Biochemist: Which surface of the target, a molybdopterin synthase sulfur carrier subunit from Alphaproteobacteria, does this 85-residue minibinder cover?

The target sequence: MATILFLGRLRESVGAGALTVTLPAGVRDTERLRDWLAAEHPALREPSVRIAVNAELHPRQTPLDDGDEIAFLPPVSGG

The starting binder: SLLINPEPDDVPDAIERLLERMVFVILIIEERREAGEEEEEEEEEELLAQIDKEEIRRAREELEQSPNVSDALKRFFRAIADKIL

Predicted structure:
């Protein structure tokens, strides 16, 4: 099971602050995860929405495993 | 529909904004390190100094005692705060 946080205004967009999910077999990196969730939550598709894996902020897509803790971070504008 | 266990997150505004500031500073620093910008050490210190460490410690204590905040958010806040403290 993976844990997914949605920070800031993304909570309102998704309707939850955190989700516990089983990642589908094909969802093995941050961009695949974005695509999978964005089907139901389009705000997550915005490239400016960043993804942290285990509290690490990476400039490129990052591999994912079961047990990872993932956070979707709203775009940084003005701030 | 997805098999999802959503969790409530009722984070006080002040703590949410502090977390956003911390994440923003860390993101800037990480992007600069990836670019190999050695001469920016003083700017990194100035960015970090914009965040009041006592505010971080107080927020961490308050968040740990908050019953309507997910364990995942508490862990994330703690990990981010540890990068600054």
């Amino acid at each position: 099971m993976a844990t997914i946080l949605f920070l800031g205004r993304l909570r309102e967009s998704v309707g939850a602050g955190a989700l516990t999910v089983t990642l589908p077999a094909g969802v093995r990196d941050t961009e695949r995860l974005r695509d999978w969730l964005a089907a139901e939550h389009p705000a997550l598709r915005e490239p400016s929405v960043r993804i942290a894996v285990n509290a690490e902020l990476h400039p490129r897509q990052t591999p994912l495993d079961d047990g990872d803790e993932i956070a979707f971070l709203p775009p940084v504008s003005g701030g | 529909s997805l098999l999802i266990n959503p969790e409530p997150d009722d984070v006080p505004d002040a703590i949410e904004r502090l977390l956003e500031r911390m994440v923003f500073v860390i993101l800037i620093i990480e992007e600069r390190r990836e670019a190999g910008e050695e001469e920016e050490e003083e700017e990194e210190e100035e960015l970090l100094a914009q965040i009041d460490k006592e505010e971080i410690r107080r927020a961490r204590e308050e968040l740990e005692q908050s019953p309507n905040v997910s364990d995942a958010l508490k862990r994330f806040f703690r990990a981010i705060a540890d990068k600054i403290l």

Structural biologist: It covers a largely hydrophobic face of strands and loops, including target L5, L7, L57 and L73, with target R11, R50, E56 and E69 around it. The structures and every change in binding are predictions, not measurements.

Biochemist: In the binder's first strand, N5 grazes target A18, L19 and T20; in helix 1, E30 sits near the like charge of target E56. Does N5L+E30R bring about stronger binding than the start?

Structural biologist: No, predicted binding is about the same, so the start remains the running best. L5 makes a backbone hydrogen bond with target T20, and R30 a salt bridge with target E56. These contacts look favorable and don't explain the tie.

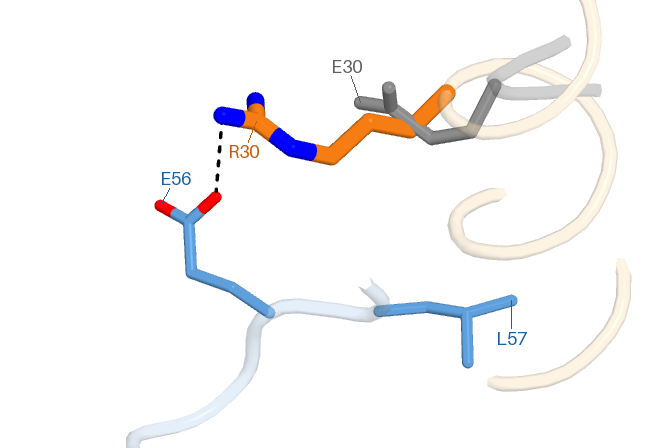
E30R near target E56 and L57, with the old side chain gray, the new one orange and target residues blue. In every panel, a dashed line is a polar contact in that particular model; the discussion ignores those that don't recur across predictions.

Biochemist: In helix 4, F76 contacts target L5, L7, A52, A55, A71 and L73, while A79 brushes target A55. Would you keep F76Q+A79P or drop it?

Structural biologist: Drop it; predicted binding suffers greatly. No reliable bound arrangement emerges. Glutamine brings a polar group to a greasy pocket and proline can break a helix, so either could be responsible.

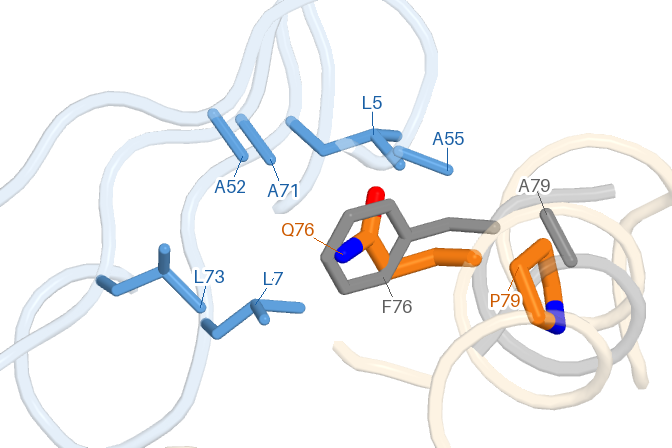
F76Q+A79P with target L5, L7, A52, A55, A71 and L73.

Biochemist: L27 in helix 1 rests against target R50 and L57, and loop residue S70 hardly reaches target L5 and A18. Is binding impaired by L27M+S70H?

Structural biologist: Not at all; it's predicted to be enhanced, making this the running best. M27 keeps both neighbors, H70 settles against target A18, and binder I80 reaches target L57. The larger histidine or the flexible methionine may improve the fit.

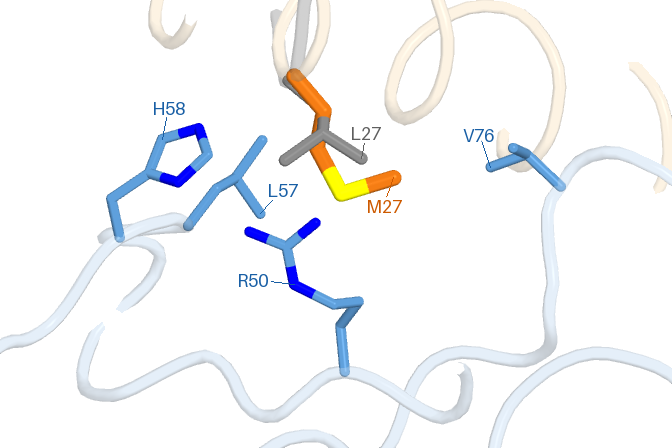
L27M with target R50, L57, H58 and V76.

Biochemist: Binder L19 in helix 1 touches target L7, and binder L73 in helix 4 touches target L5. Is L19R+L73M predicted to bind more strongly?

Structural biologist: No, it appears to bind far more weakly. Both keep their partners and M73 adds target L7, but binder V23, I26 and I80 lose target L57. A charge against hydrophobic surface may unsettle the interface, though the methionine could contribute.

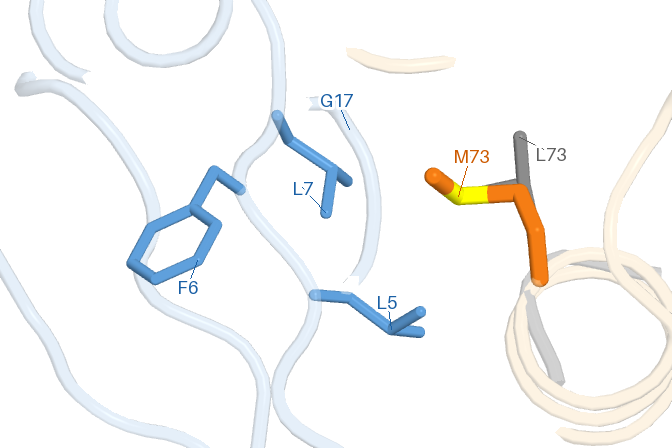
L73M with target L5, F6, L7 and G17.

Biochemist: In helix 1, I26 lies against target L57, and E30 now against target H58. Does I26T+E30K bring about stronger binding than the running best?

Structural biologist: No, modelled binding weakens. T26 has no lasting target contact, while K30 shifts to target L57 and hydrogen-bonds to its backbone. Losing hydrophobic cover at 26 or the histidine contact at 30 could each matter.

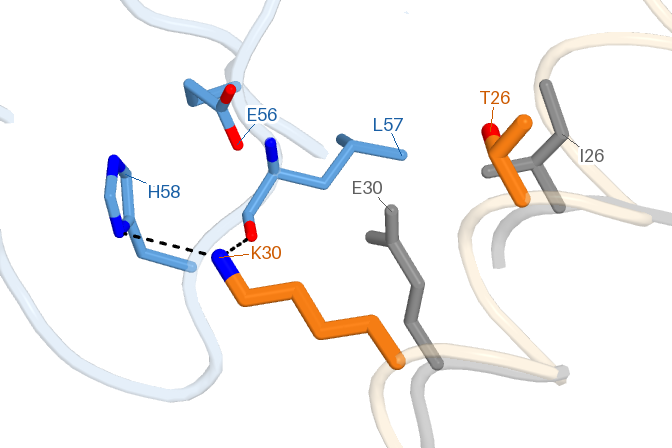
I26T+E30K with target E56, L57 and H58.

Biochemist: In the running best, F76 touches target L5, L7, A55, A71 and L73. Would you keep F76L or drop it?

Structural biologist: Drop it; predicted binding suffers. Leucine retains only target A55, and new contacts from the binder's N-terminus don't compensate. It is hydrophobic, but probably too small to span the pocket.

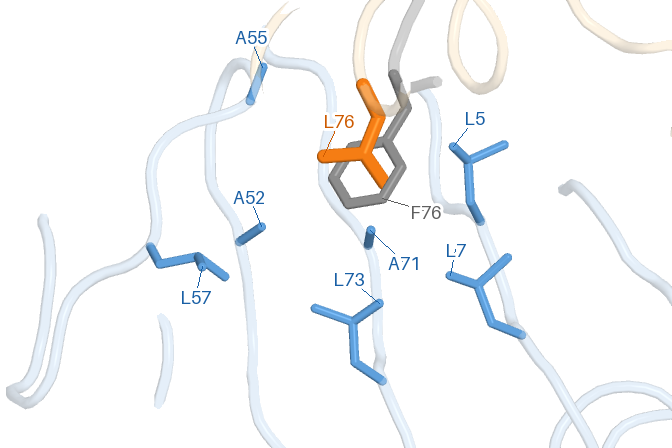
F76L with target L5, L7, A52, A55, L57, A71 and L73.

Biochemist: Loop residue D9 forms a salt bridge with target R11 and touches target G17, and F76 occupies that pocket. Is binding impaired by D9R+F76L?

Structural biologist: Yes, it's predicted to be impaired. R9 hydrogen-bonds to the backbone of target F6 but puts a positive charge beside target R11, and L76 again holds only target A55. Since F76L loses by itself, the arginine's share is unclear.

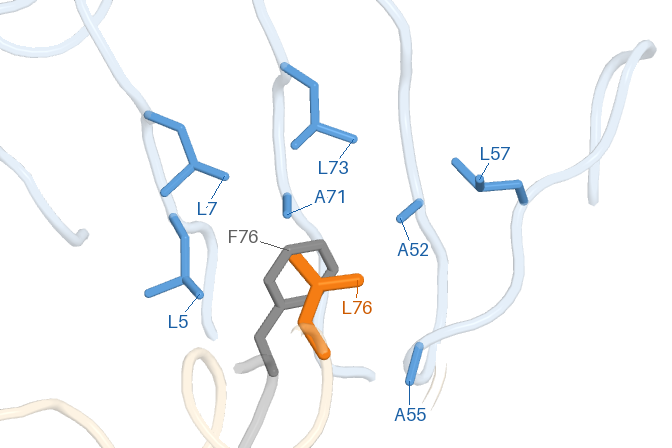
F76L, from D9R+F76L, with target L5, L7, A52, A55, L57, A71 and L73.

Biochemist: E30 leans on target H58. Is E30Q predicted to bind more strongly?

Structural biologist: No, it appears to bind more weakly. Q30 leaves the histidine and only skims target E56 and L57. Glutamine is nearly the same shape, which suggests the carboxylate helps hold that contact.

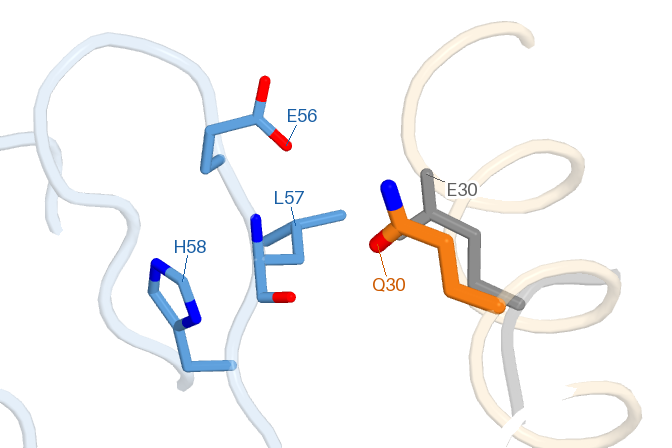
E30Q with target E56, L57 and H58.

Biochemist: E20 in helix 1 makes only glancing contact with target G8, R9 and P74. Does E20L bring about stronger binding than the running best?

Structural biologist: Yes, stronger binding is predicted, and it becomes the running best. L20 nestles against target L7 and P74. It probably extends the hydrophobic interface onto surface that a charged side chain used poorly.

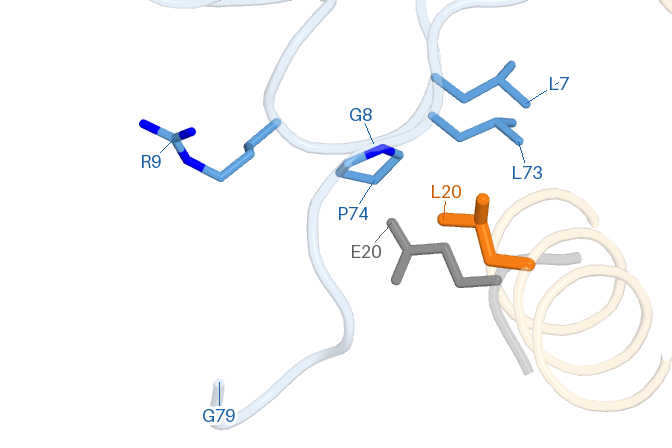
E20L with target L7, G8, R9, L73, P74 and G79.

Biochemist: Near the binder's N-terminus, L2 touches target W36 and E40, while I26 touches target L57. Would you keep L2P+I26V or drop it?

Structural biologist: Keep it as the running best; predicted binding improves. P2 makes no persistent contact and V26 stays on target L57. Binder M27 and E31 gain target H58, while F76 trades target L5 for L57. The smaller valine may let helix 1 settle differently, but neither mutation is isolated.

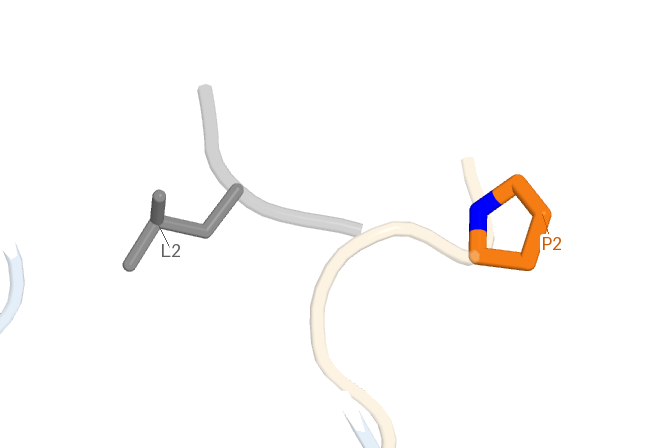
L2P, with the old binder laid onto the new pose and no target residue close enough to draw.

Biochemist: V23 in helix 1 contacts target L57, and F76 now touches target L7, A52, A55, L57, A71 and L73. Is binding impaired by V23A+F76L?

Structural biologist: Yes, the prediction has it impaired. A23 still reaches target L57, but L76 keeps only target A55, and binder M27 and E31 lose target H58. Shrinking both side chains plausibly leaves the interface underfilled.

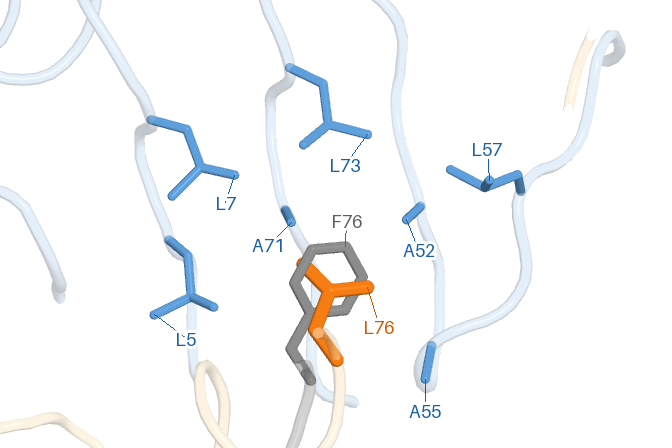
F76L, from V23A+F76L, with target L5, L7, A52, A55, L57, A71 and L73.

Biochemist: With F76 in that same pocket, is F76L alone predicted to bind more strongly than the present running best?

Structural biologist: No, it appears to bind more weakly. Leucine again touches just target A55, and binder M27 and E31 again release target H58. The ring may both fill the pocket and help position helix 1.

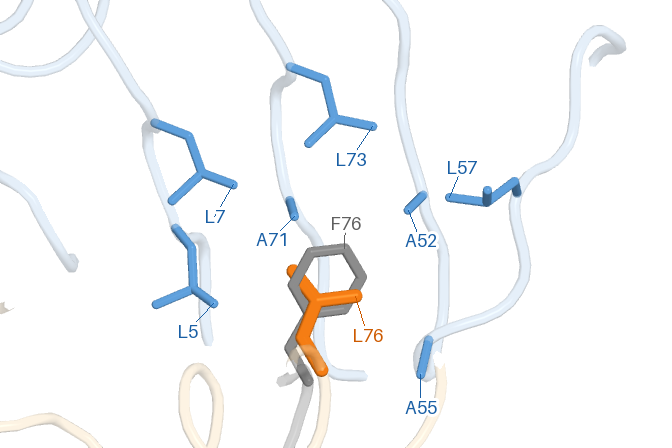
F76L alone with target L5, L7, A52, A55, L57, A71 and L73.

Biochemist: F24 in helix 1 touches target V76, while E46 in helix 2 has no regular target partner. Does F24E+E46A bring about stronger binding than the running best?

Structural biologist: No; computed binding roughly matches it, and the running best stands. E24 still touches target V76, and A46 remains out of contact. Position 24 is probably exposed enough to tolerate a charge.

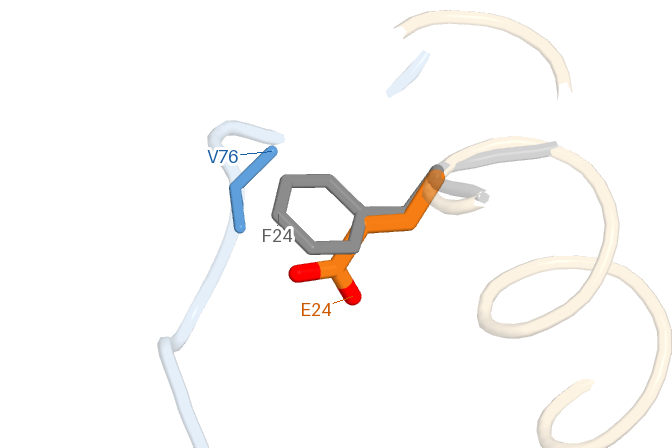
F24E with target V76.

Biochemist: E30 rests on target H58, and F76 sits in its pocket. Would you keep E30K+F76L or drop it?

Structural biologist: Drop it; modelled binding suffers. K30 only grazes target L57 and P59, and L76 is reduced to target A55. The missing ring could account for the loss, so this says little about lysine.

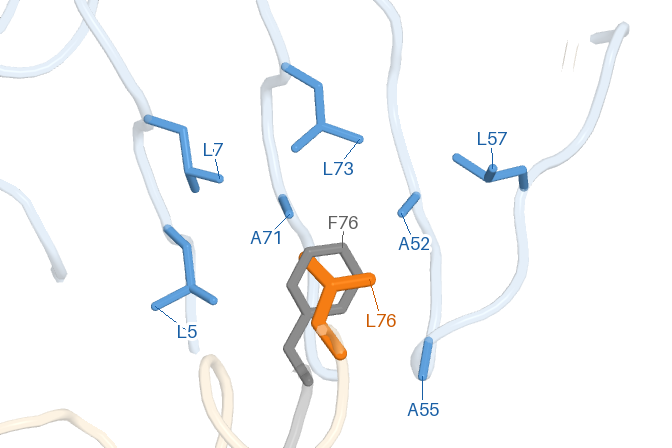
F76L, from E30K+F76L, with target L5, L7, A52, A55, L57, A71 and L73.

Biochemist: Then is binding impaired by E30K alone, replacing that glutamate on target H58?

Structural biologist: Yes, it's predicted to be impaired. K30 moves to target L57, and binder V23 loses that leucine. Glutamate seems to suit the histidine better than lysine or glutamine. Positive charge isn't necessarily harmful, though: arginine tied alongside N5L, when E30 wasn't resting on target H58.

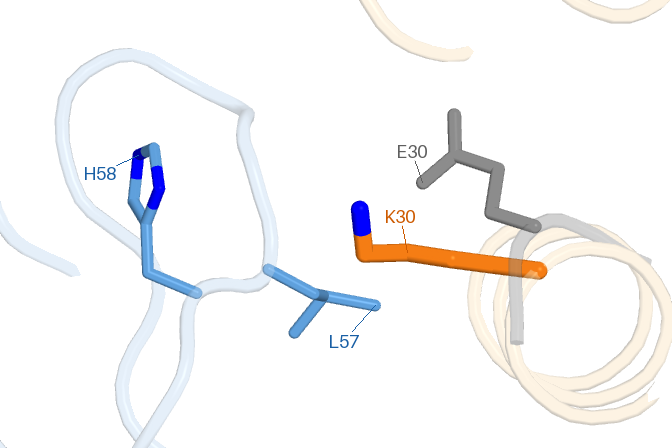
E30K with target L57 and H58.

Biochemist: V23 touches target L57; E31, also in helix 1, forms a salt bridge with target R50 and touches target H58. Is V23T+E31M predicted to bind more strongly?

Structural biologist: No, it appears to bind more weakly. T23 switches to target L73, and M31 scarcely meets target R50. The lost salt bridge and the added polarity at 23 are both plausible causes.

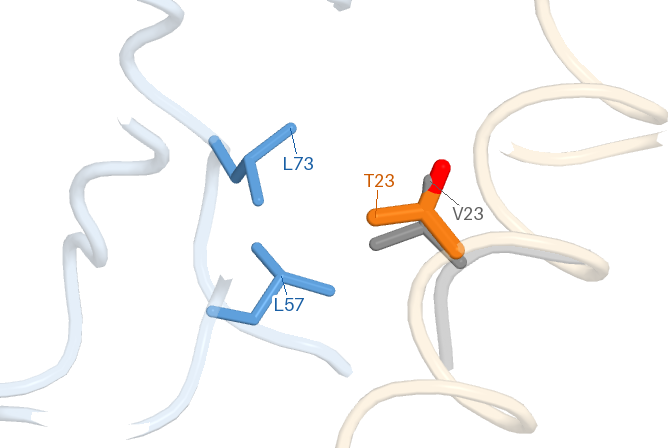
V23T with target L57 and L73.

Biochemist: F24 lies on target V76, and E31 engages target R50 and H58. Does F24V+E31D bring about stronger binding than the running best?

Structural biologist: No; predicted binding is level, so nothing is carried forward. V24 keeps target V76, while D31 retains the salt bridge and hydrogen-bonds to target H58. A shorter acid apparently serves here.

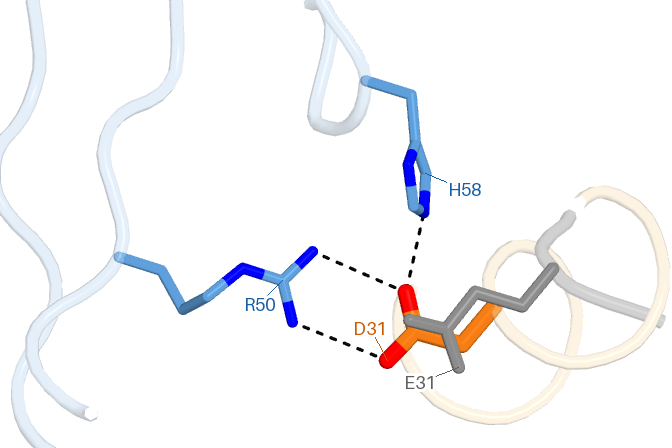
E31D with target R50 and H58.

Biochemist: V23 sits against target L57. Would you keep V23A by itself or drop it?

Structural biologist: Drop it; predicted binding suffers. A23 only brushes target L57 and L73, binder F76 loses target L57, and binder M27 and E31 lose target H58. Valine's bulk probably supports the surrounding packing.

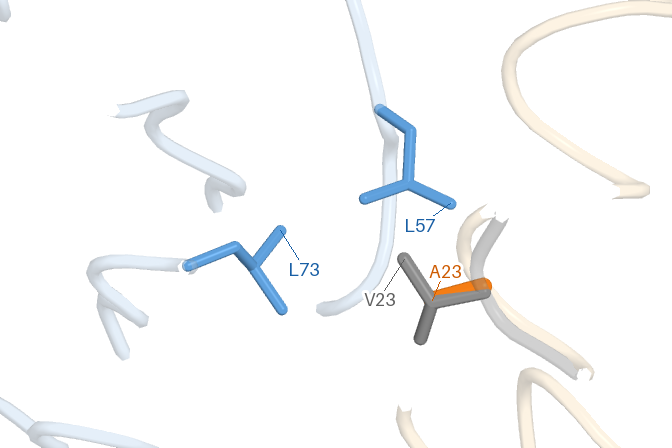
V23A with target L57 and L73.

Biochemist: Which design comes out best overall?

Structural biologist: The one carrying L2P+E20L+I26V+L27M+S70H. It is predicted to bind far better than the start, with a confidently modelled interface.

Its sequence: SPLINPEPDDVPDAIERLLLRMVFVVMIIEERREAGEEEEEEEEEELLAQIDKEEIRRAREELEQSPNVHDALKRFFRAIADKIL

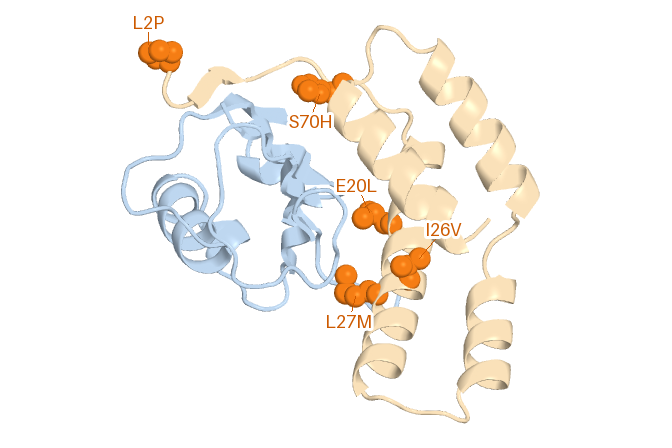
The whole final complex, with the target pale blue, the binder pale orange and side chains that differ from the start as orange spheres.

Biochemist: So what does this target want from a binder?

Structural biologist: The predictions favor a well-filled hydrophobic center: phenylalanine at binder position 76, leucine at 20 against target L7 and P74, and valine at 23 beside target L57. Binder L19, V26, M27 and L73 add nonpolar packing, though their individual contributions aren't isolated.

At the edges, they favor glutamate at 30 by target H58 and, less certainly, an acid at 31 for target R50. Binder D9 and E16 pair with target R11, and R75 with target E69, while the binder's N-terminal stretch makes backbone hydrogen bonds to target A18, T20 and T22. Position 24 appears tolerant.

They disfavor shrinking 76 or 23 and putting lysine or glutamine at 30. Polar or charged replacements at 19, 23, 26 and 76, and proline at 79, also look risky, though each appears only alongside another mutation.